Side-chain replacements in an antibody against zebrafish grk7a

The target is the RGS domain of the rhodopsin kinase grk7a from Danio rerio. Its site is mostly helical and mixes hydrophobic side chains with polar and charged ones. The binder is an antibody Fv. All structures here are computer models, and all effects on binding are predicted from them rather than measured.

Target sequence: FESLCEKQPIGKKLFRQYLSQGGPECTTAAEFLDDLNEWELSESAARDKARTNIINKFCKEGSKSSLTFLTGDVATKCKAVSDKDFEEVMGQVKTATKEFLKGKPFTEYQASPFFDKFL

Starting Fv: VH: QVQLVQSGAEVKKPGSSVKVSCKASGGNFELSDISWVRQAPGQGLEYLGYIFPLIDTTNYNEKFKGRVTITADKSTSTAYMELSSLRSEDTAVYYCAREEVPYTYEQESTFVWGQGTMVTVSS VL: DVVMTQSPLSLPVTLGQPASISCRSSQSLLKRNGYNYLNWFQQRPGQSPRRLIYKASNRDSGVPDRFSGSGSGTDFTLKISRVEAEDVGVYYCMQTAQIPHTFGQGTKLEIK

This is the structural model for those sequences.
Amino acid sequence: FESLCEKQPIGKKLFRQYLSQGGPECTTAAEFLDDLNEWELSESAARDKARTNIINKFCKEGSKSSLTFLTGDVATKCKAVSDKDFEEVMGQVKTATKEFLKGKPFTEYQASPFFDKFL
Amino acid sequence: QVQLVQSGAEVKKPGSSVKVSCKASGGNFELSDISWVRQAPGQGLEYLGYIFPLIDTTNYNEKFKGRVTITADKSTSTAYMELSSLRSEDTAVYYCAREEVPYTYEQESTFVWGQGTMVTVSS
Amino acid sequence: DVVMTQSPLSLPVTLGQPASISCRSSQSLLKRNGYNYLNWFQQRPGQSPRRLIYKASNRDSGVPDRFSGSGSGTDFTLKISRVEAEDVGVYYCMQTAQIPHTFGQGTKLEIK
């Protein structure tokens, strides 16, 4: 999963394109990982803005791009995230998002015409 | 409506190059295989190669190795085929064809041909 | 390269009668996903080709039901149940199972 979908640029492009057609949970998971990666690479004011955007887009109650696949403690922490604990909470949310994608979404991707383009 | 429109006919001298354009409308250009096929007068179809624009993957028929270059411009949804070191036997109608990669193998893919571009190579 | 062999290369047919075109590949076109990667195209005189059949047996949108495709592995057949005047042209099979994609030689269908 990690090598094929996240580390290799070509594999990442194909998987992201596949997820964009996979319904709301897949779309939201892909957007979250990409937005979080942008935050990880950002500095100064851009980093602060990216953090605020991620909290508002994915975490706040009533958000349009809610991470509905999150359950339990991680879901509670995501809803309650603050600027202070953002990095720790997002590390856990990132892991849970990848675990979601490693399941049925990745299995179906490997059986799709998109995966054949990688091979 | 998926449509492919190719550039106009060309007359070329031996040893020169030709670049044929293929502009796509409708559908998703980046997720499509854009193939190039030629047909010499009175002859059958011959595959040249393709490009998959999302990842810029190309593949060429080895018969044309070193002479064919296929590129794509995603911003204009246009594919190009350039054939170099032209010979009289390269006189043919050149077609582009488009097949969008389906989300699943069970889905029908759209397959569309351009109108063709006549390339005449003569002294 | 996968070699695609069509027969017959010339097919005169009486209007209203059936026609059958054979396509044989030098290698199997059946992939692990259970699909045969074989297409059939029609090229009417003076026109670009048009896809009739994909994955050996599926009719493309807008193709009349008098056209049917069958076969698996290395042997494939295109059938026209009742030939009409508009069916005049050249028919090609093409494999997409391996790179480069390759065509059969073509079968010219003519009305007697």

Binder residues are marked VH or VL, and unmarked residues belong to the target. Numbering is sequential along each chain. Each design is built from and compared with the working design, the best so far, which is initially the starting Fv.

What follows from VH p.Val101Gln, p.Pro102Asn and p.Tyr103Leu? VH Val101 rests on target Pro113 and Phe114, VH Pro102 on Pro113, and VH Tyr103 on Tyr18 and Gln21.

Result: The design is disfavored by the calculation. No reliable pose emerges, so one can only suspect that polar amides suit this hydrophobic patch poorly or that the tyrosine ring is missed.

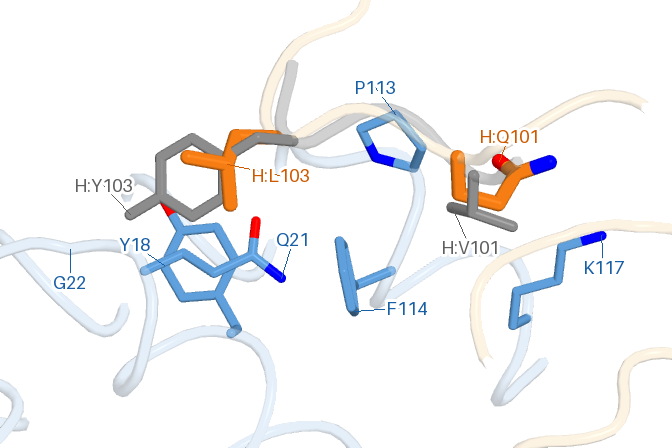
VH p.Tyr103Leu and p.Val101Gln near Tyr18, Gln21, Pro113 and Phe114, with old side chains gray, new ones orange and target residues blue. These views use one predicted model apiece and draw its polar contacts as dashes; the text goes by what most predictions agree on, which may be fewer bonds.

How do VH p.Leu54Asp, p.Ile55Phe and p.Val101Pro fare? The leucine contacts Gln17, the isoleucine Ile10 and Leu14, and the valine Pro113 and Phe114.

Result: They come out far behind in the prediction. The model cannot place the binder with confidence, leaving no contacts to explain the loss.

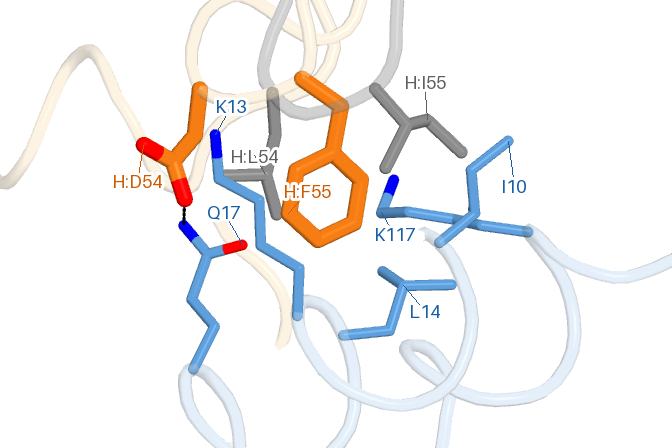
VH p.Ile55Phe and p.Leu54Asp near Ile10, Leu14 and Gln17.

What about VH p.Val101Ile and p.Pro102Thr with VL p.Asn33Met? Both old VH residues lie in CDR-H3 against Pro113, the valine also meeting Phe114, while VL Asn33 has no stable contact.

Result: This comes out ahead in the prediction and becomes the working design. VH Ile101 additionally reaches Lys117, VH Thr102 grazes the patch, and VL Met33 lies against Ala111. The unchanged VL Arg32 gains a salt bridge to Asp116 and hydrogen bonds to the Gln110 and Ser112 backbones. Wider packing and this polar anchor probably help, though no replacement is tested alone.

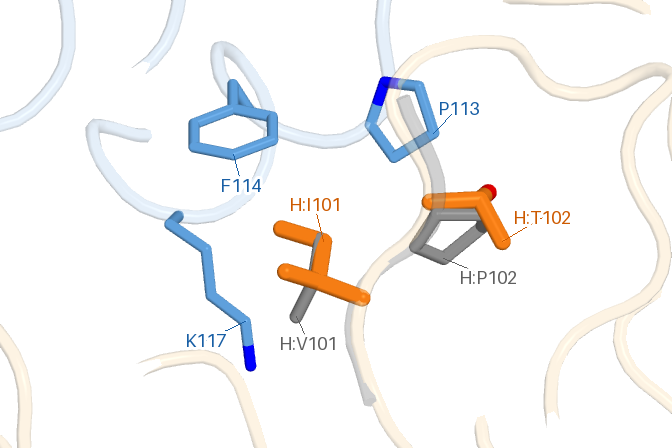
VH p.Val101Ile and p.Pro102Thr beside Pro113, Phe114 and Lys117.

What is the effect of VH p.Asn28Ser, p.Leu54Phe and p.Thr57Lys? Only the leucine, in CDR-H2, has a steady partner, Gln17.

Result: The calculation favors the design, and all three replacements are carried forward. VH Phe54 covers Lys13, Leu14 and Gln17, with a backbone hydrogen bond to Lys13, and VH Lys57 hydrogen-bonds to the Lys117 backbone. VH Ser28 makes no lasting contact, and VH Leu31 loses Phe114. The greater reach of CDR-H2 plausibly outweighs that loss.

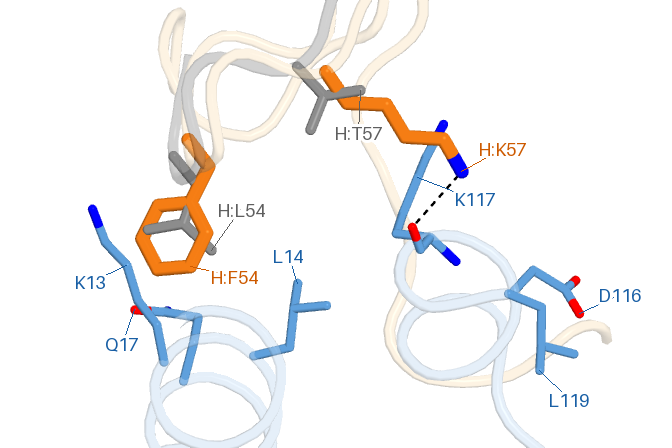
VH p.Leu54Phe and p.Thr57Lys with Lys13, Leu14, Gln17 and Lys117.

What happens with VH p.Gln107Glu plus VL p.Lys31Gly and p.Ile99Leu? None of the old residues touches the target consistently.

Result: The prediction is about level, so the working design stands. The new residues also lack steady contacts, which may be why.

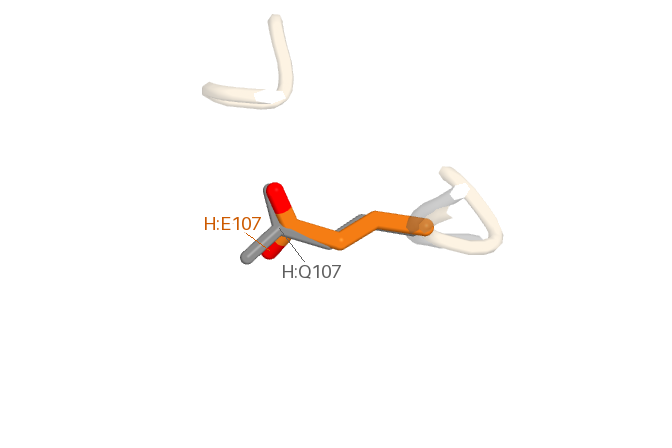
VH p.Gln107Glu, with no target residue near enough to draw.

How does the Fv respond to VH p.Ile101Met and p.Tyr105Ala with VL p.Arg32Asn? The isoleucine meets Pro113, Phe114 and Lys117. The tyrosine lies along Ala111 to Pro113 and hydrogen-bonds to Asp116, and the arginine holds Gln110, Ser112 and Asp116.

Result: The design is disfavored by the calculation. VH Met101 keeps the same partners, but VH Ala105 only brushes the surface and VL Asn32 disengages. Losing both links to Asp116 is a likely cost.

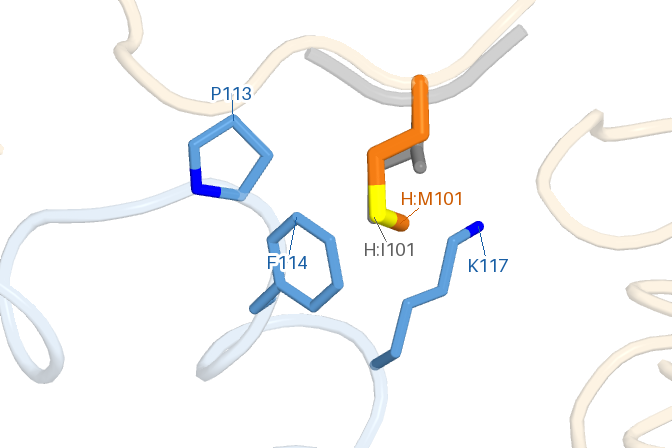
VH p.Ile101Met beside Pro113, Phe114 and Lys117.

Where do VH p.Phe54Leu and p.Thr104Ser with VL p.Leu30Val and p.His101Arg lead? The phenylalanine covers Lys13, Leu14 and Gln17, the threonine grazes Pro113, and neither VL residue has a steady partner.

Result: The calculation finds a near tie, and nothing is carried forward. VH Leu54 keeps only Gln17, and VL Arg101 brings positive charge near Lys117. New packing elsewhere, including VH Ile55 on Lys13 and VL Arg32 on Phe115, may compensate.

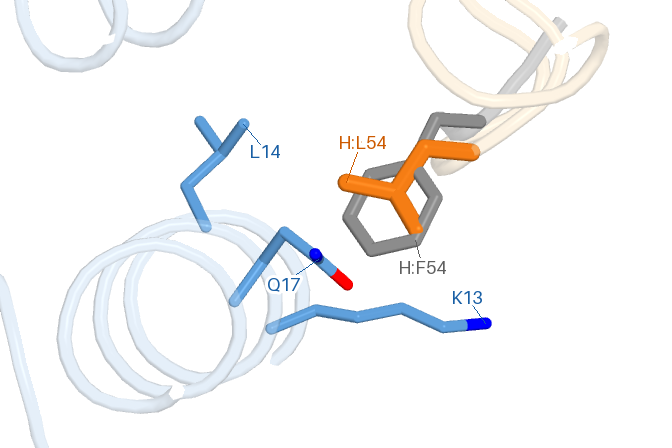
VH p.Phe54Leu with Lys13, Leu14 and Gln17.

What comes of VH p.Phe54Met with VL p.Arg32Met and p.Tyr37Lys? The phenylalanine spans Lys13, Leu14 and Gln17, the arginine bonds to Gln110, Ser112 and Asp116, and the tyrosine just reaches Asp116.

Result: The combination comes out behind in the prediction. VH Met54 preserves the ring's contacts, but neither new VL residue engages, and VL Met33 leaves Ala111. The fault probably lies in VL, since methionine cannot reproduce arginine's polar bonds.

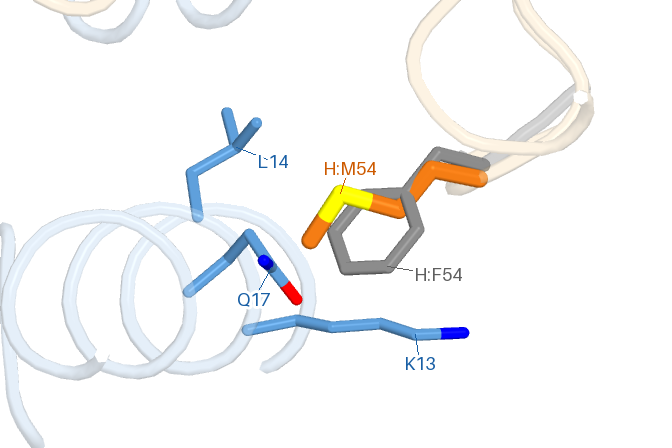
VH p.Phe54Met with Lys13, Leu14 and Gln17.

How do VH p.Asp33Trp, p.Phe52Glu and p.Lys57Glu compare? All three old residues engage Lys117, through a salt bridge, packing and a hydrogen bond to its backbone, respectively.

Result: They are strongly disfavored by the calculation. VH Glu52 forms its own salt bridge to Lys117, but VH Trp33 offers only packing and VH Glu57 scarcely touches it. The new bridge apparently cannot substitute for the original arrangement.

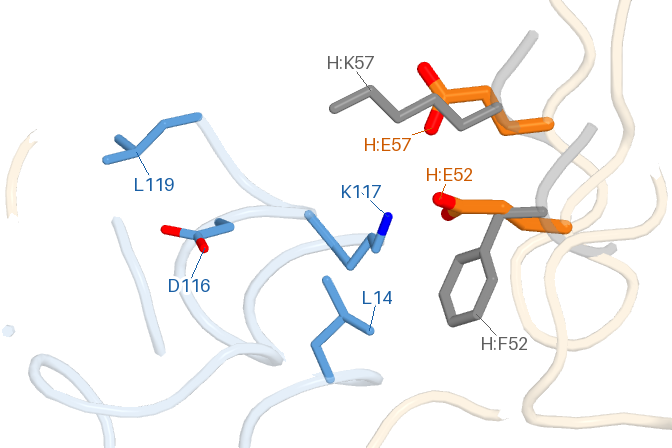
VH p.Phe52Glu and p.Lys57Glu near Asp116 and Lys117.

What do VH p.Phe52Trp, p.Thr102Tyr and p.Thr104Leu do? The phenylalanine leans on Lys117, both threonines skim Pro113, and VH Thr102 also skims Phe114.

Result: The design falls far behind in the prediction. VH Trp52 adds Leu14 and Phe114, while the other two remain in light contact. The contacts do not explain the loss, though extra bulk might strain the loops.

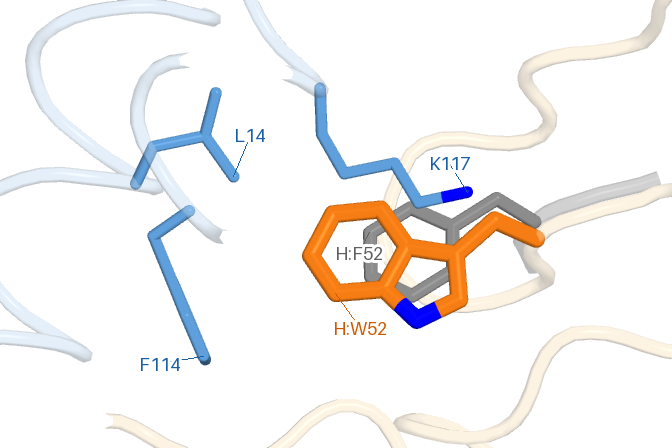
VH p.Phe52Trp with Leu14, Phe114 and Lys117.

What about VH p.Thr58Ile and p.Gln107Glu with VL p.Ile99Leu and p.His101Arg? All four old residues lack stable target contacts.

Result: Slightly favored by the calculation, this becomes the working design. The only new feature at the interface is VL Arg101 near the like-charged Lys117, so the contacts do not account for the small gain.

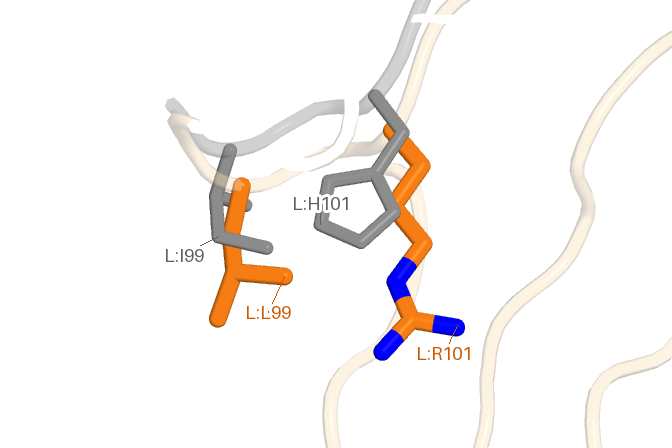
VL p.His101Arg and p.Ile99Leu, with no target residue near enough to draw.

What follows from VH p.Lys57Gln, p.Thr102Met and p.Tyr103Leu? The lysine bonds to the Lys117 backbone, and the threonine grazes Pro113 and Phe114. The tyrosine hydrogen-bonds to Gln17 and sits against Tyr18, Gln21 and Phe114.

Result: The prediction puts this far behind. VH Gln57 keeps the backbone bond and adds another to Lys117, and VH Met102 still only grazes. VH Leu103 retains the packing partners but loses the Gln17 bond, suggesting that tyrosine's hydroxyl and ring matter.

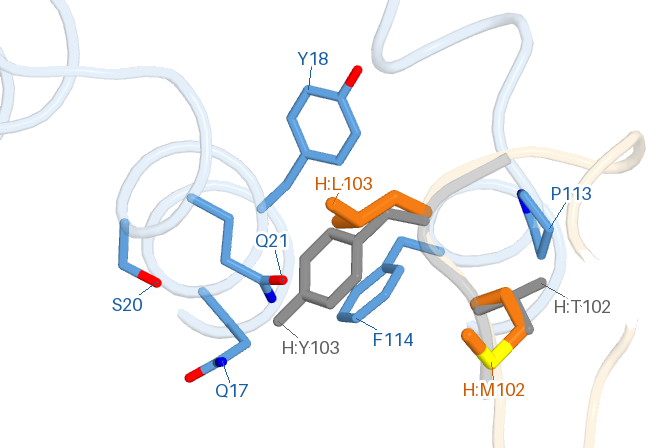
VH p.Tyr103Leu and p.Thr102Met near Gln17, Tyr18, Gln21, Pro113 and Phe114.

What if VH p.Phe54Leu, p.Ile101Val and p.Thr102Pro restore three starting residues? The phenylalanine covers Lys13, Leu14 and Gln17, the isoleucine meets Pro113, Phe114 and Lys117, and the threonine skims Pro113 and Phe114.

Result: The reversion is disfavored by the calculation. VH Leu54 keeps only Gln17, and VH Val101 no longer reaches Lys117. Since an earlier design with VH p.Phe54Leu ties, the CDR-H3 pair seems the likelier cause.

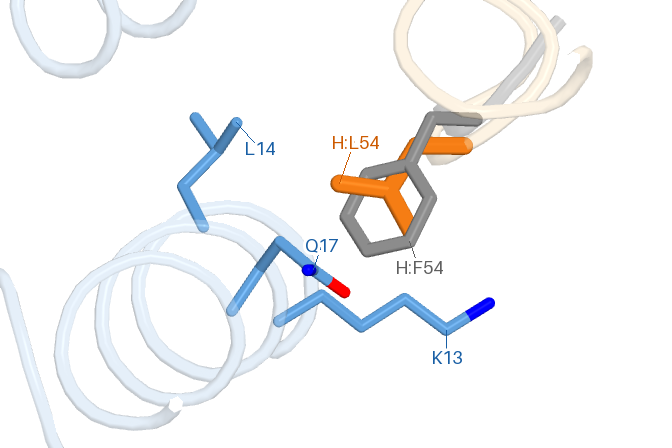
VH p.Phe54Leu beside Lys13, Leu14 and Gln17.

How do VH p.Asp33Gln and p.Lys57Tyr fare with VL p.Arg32Gln? Both old VH residues hold Lys117, while the arginine bonds to Gln110, Ser112 and Asp116 and rests on Leu119.

Result: They come out far behind in the prediction. VH Gln33 and VH Tyr50 hydrogen-bond to Lys117, but the other two new residues disengage and VH Tyr105 loses its Asp116 bond. Neutral hydrogen bonds seem a poor exchange for two salt bridges.

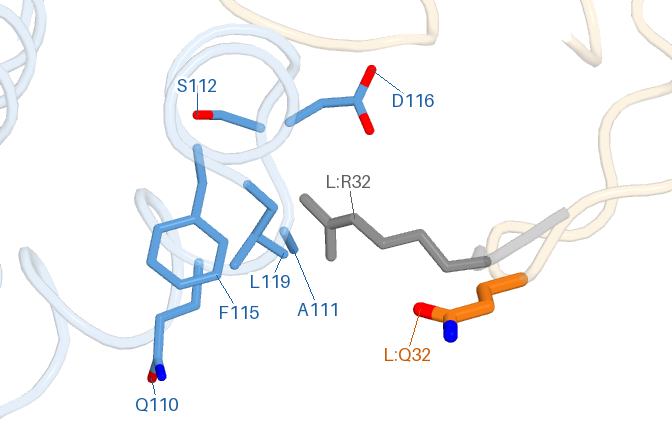
VL p.Arg32Gln near Gln110, Ser112, Asp116 and Leu119.

What happens with VH p.Phe54Leu, p.Ile101Leu and p.Thr102Pro? Again the phenylalanine spans Lys13, Leu14 and Gln17, and the CDR-H3 pair sits at Pro113 and Phe114, with the isoleucine reaching Lys117.

Result: The calculation disfavors the design. VH Leu101 keeps all three partners and VH Pro102 rests on Pro113, but VH Leu54 retains only Gln17. VH Tyr103 trades Gln17 and Phe114 for bonds to the Tyr18 and Gly22 backbones, perhaps reflecting a less suitable loop shape.

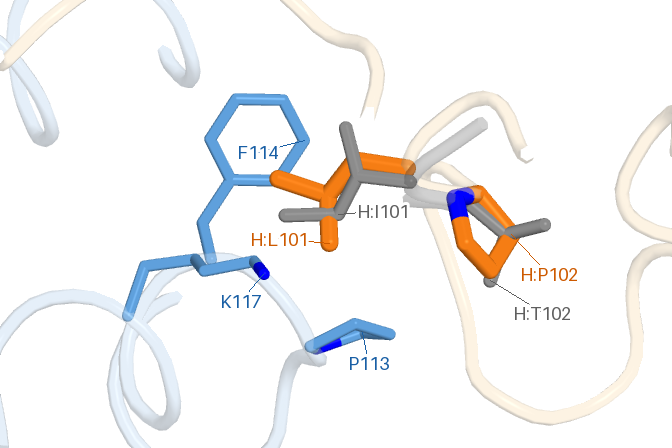
VH p.Ile101Leu and p.Thr102Pro beside Pro113, Phe114 and Lys117.

The best design overall carries VH p.Asn28Ser, p.Leu54Phe, p.Thr57Lys, p.Thr58Ile, p.Val101Ile, p.Pro102Thr and p.Gln107Glu, with VL p.Asn33Met, p.Ile99Leu and p.His101Arg. It comes out far ahead of the start in the prediction, and its interface is modelled with moderate confidence.

Final Fv: VH: QVQLVQSGAEVKKPGSSVKVSCKASGGSFELSDISWVRQAPGQGLEYLGYIFPFIDKINYNEKFKGRVTITADKSTSTAYMELSSLRSEDTAVYYCAREEITYTYEEESTFVWGQGTMVTVSS VL: DVVMTQSPLSLPVTLGQPASISCRSSQSLLKRMGYNYLNWFQQRPGQSPRRLIYKASNRDSGVPDRFSGSGSGTDFTLKISRVEAEDVGVYYCMQTAQLPRTFGQGTKLEIK

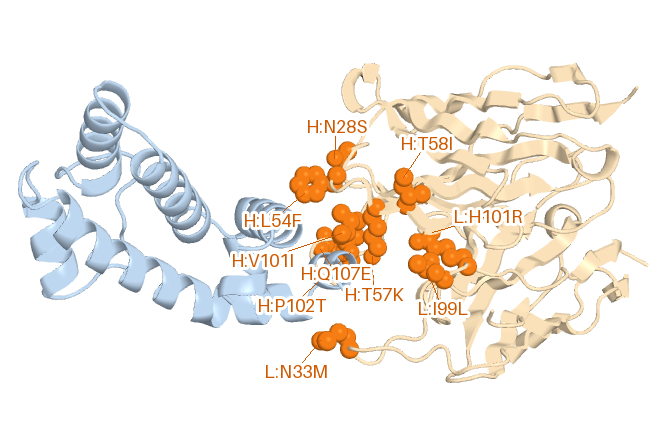
The final complex, with the target pale blue, the binder pale orange and side chains that differ from the start as orange spheres.

Because replacements always come in groups, preferences at single positions are inferences. The predictions favor opposite charges for two neighboring target residues. Asp116 pairs with VL Arg32, supported by VH Tyr105, and Lys117 pairs with VH Asp33, with VH Phe52 alongside and VH Lys57 at its backbone.

They also favor hydrophobic cover nearby: VH Ile101 over Pro113 and Phe114, next to a small VH Thr102; VL Met33 at Ala111; and VH Ile55 at Ile10 and Leu14. VH Tyr103 supplies both a ring for Tyr18 and Gln21 and a hydrogen bond for Gln17. VH Phe54 covers more of the helix than leucine, although leucine is tolerated in one combination.

The predictions disfavor designs that remove either salt-bridging residue, shorten the two contacting CDR-H3 tyrosines, put acidic residues at the CDR-H2 contact positions, or enlarge VH positions 52, 102 and 104 together.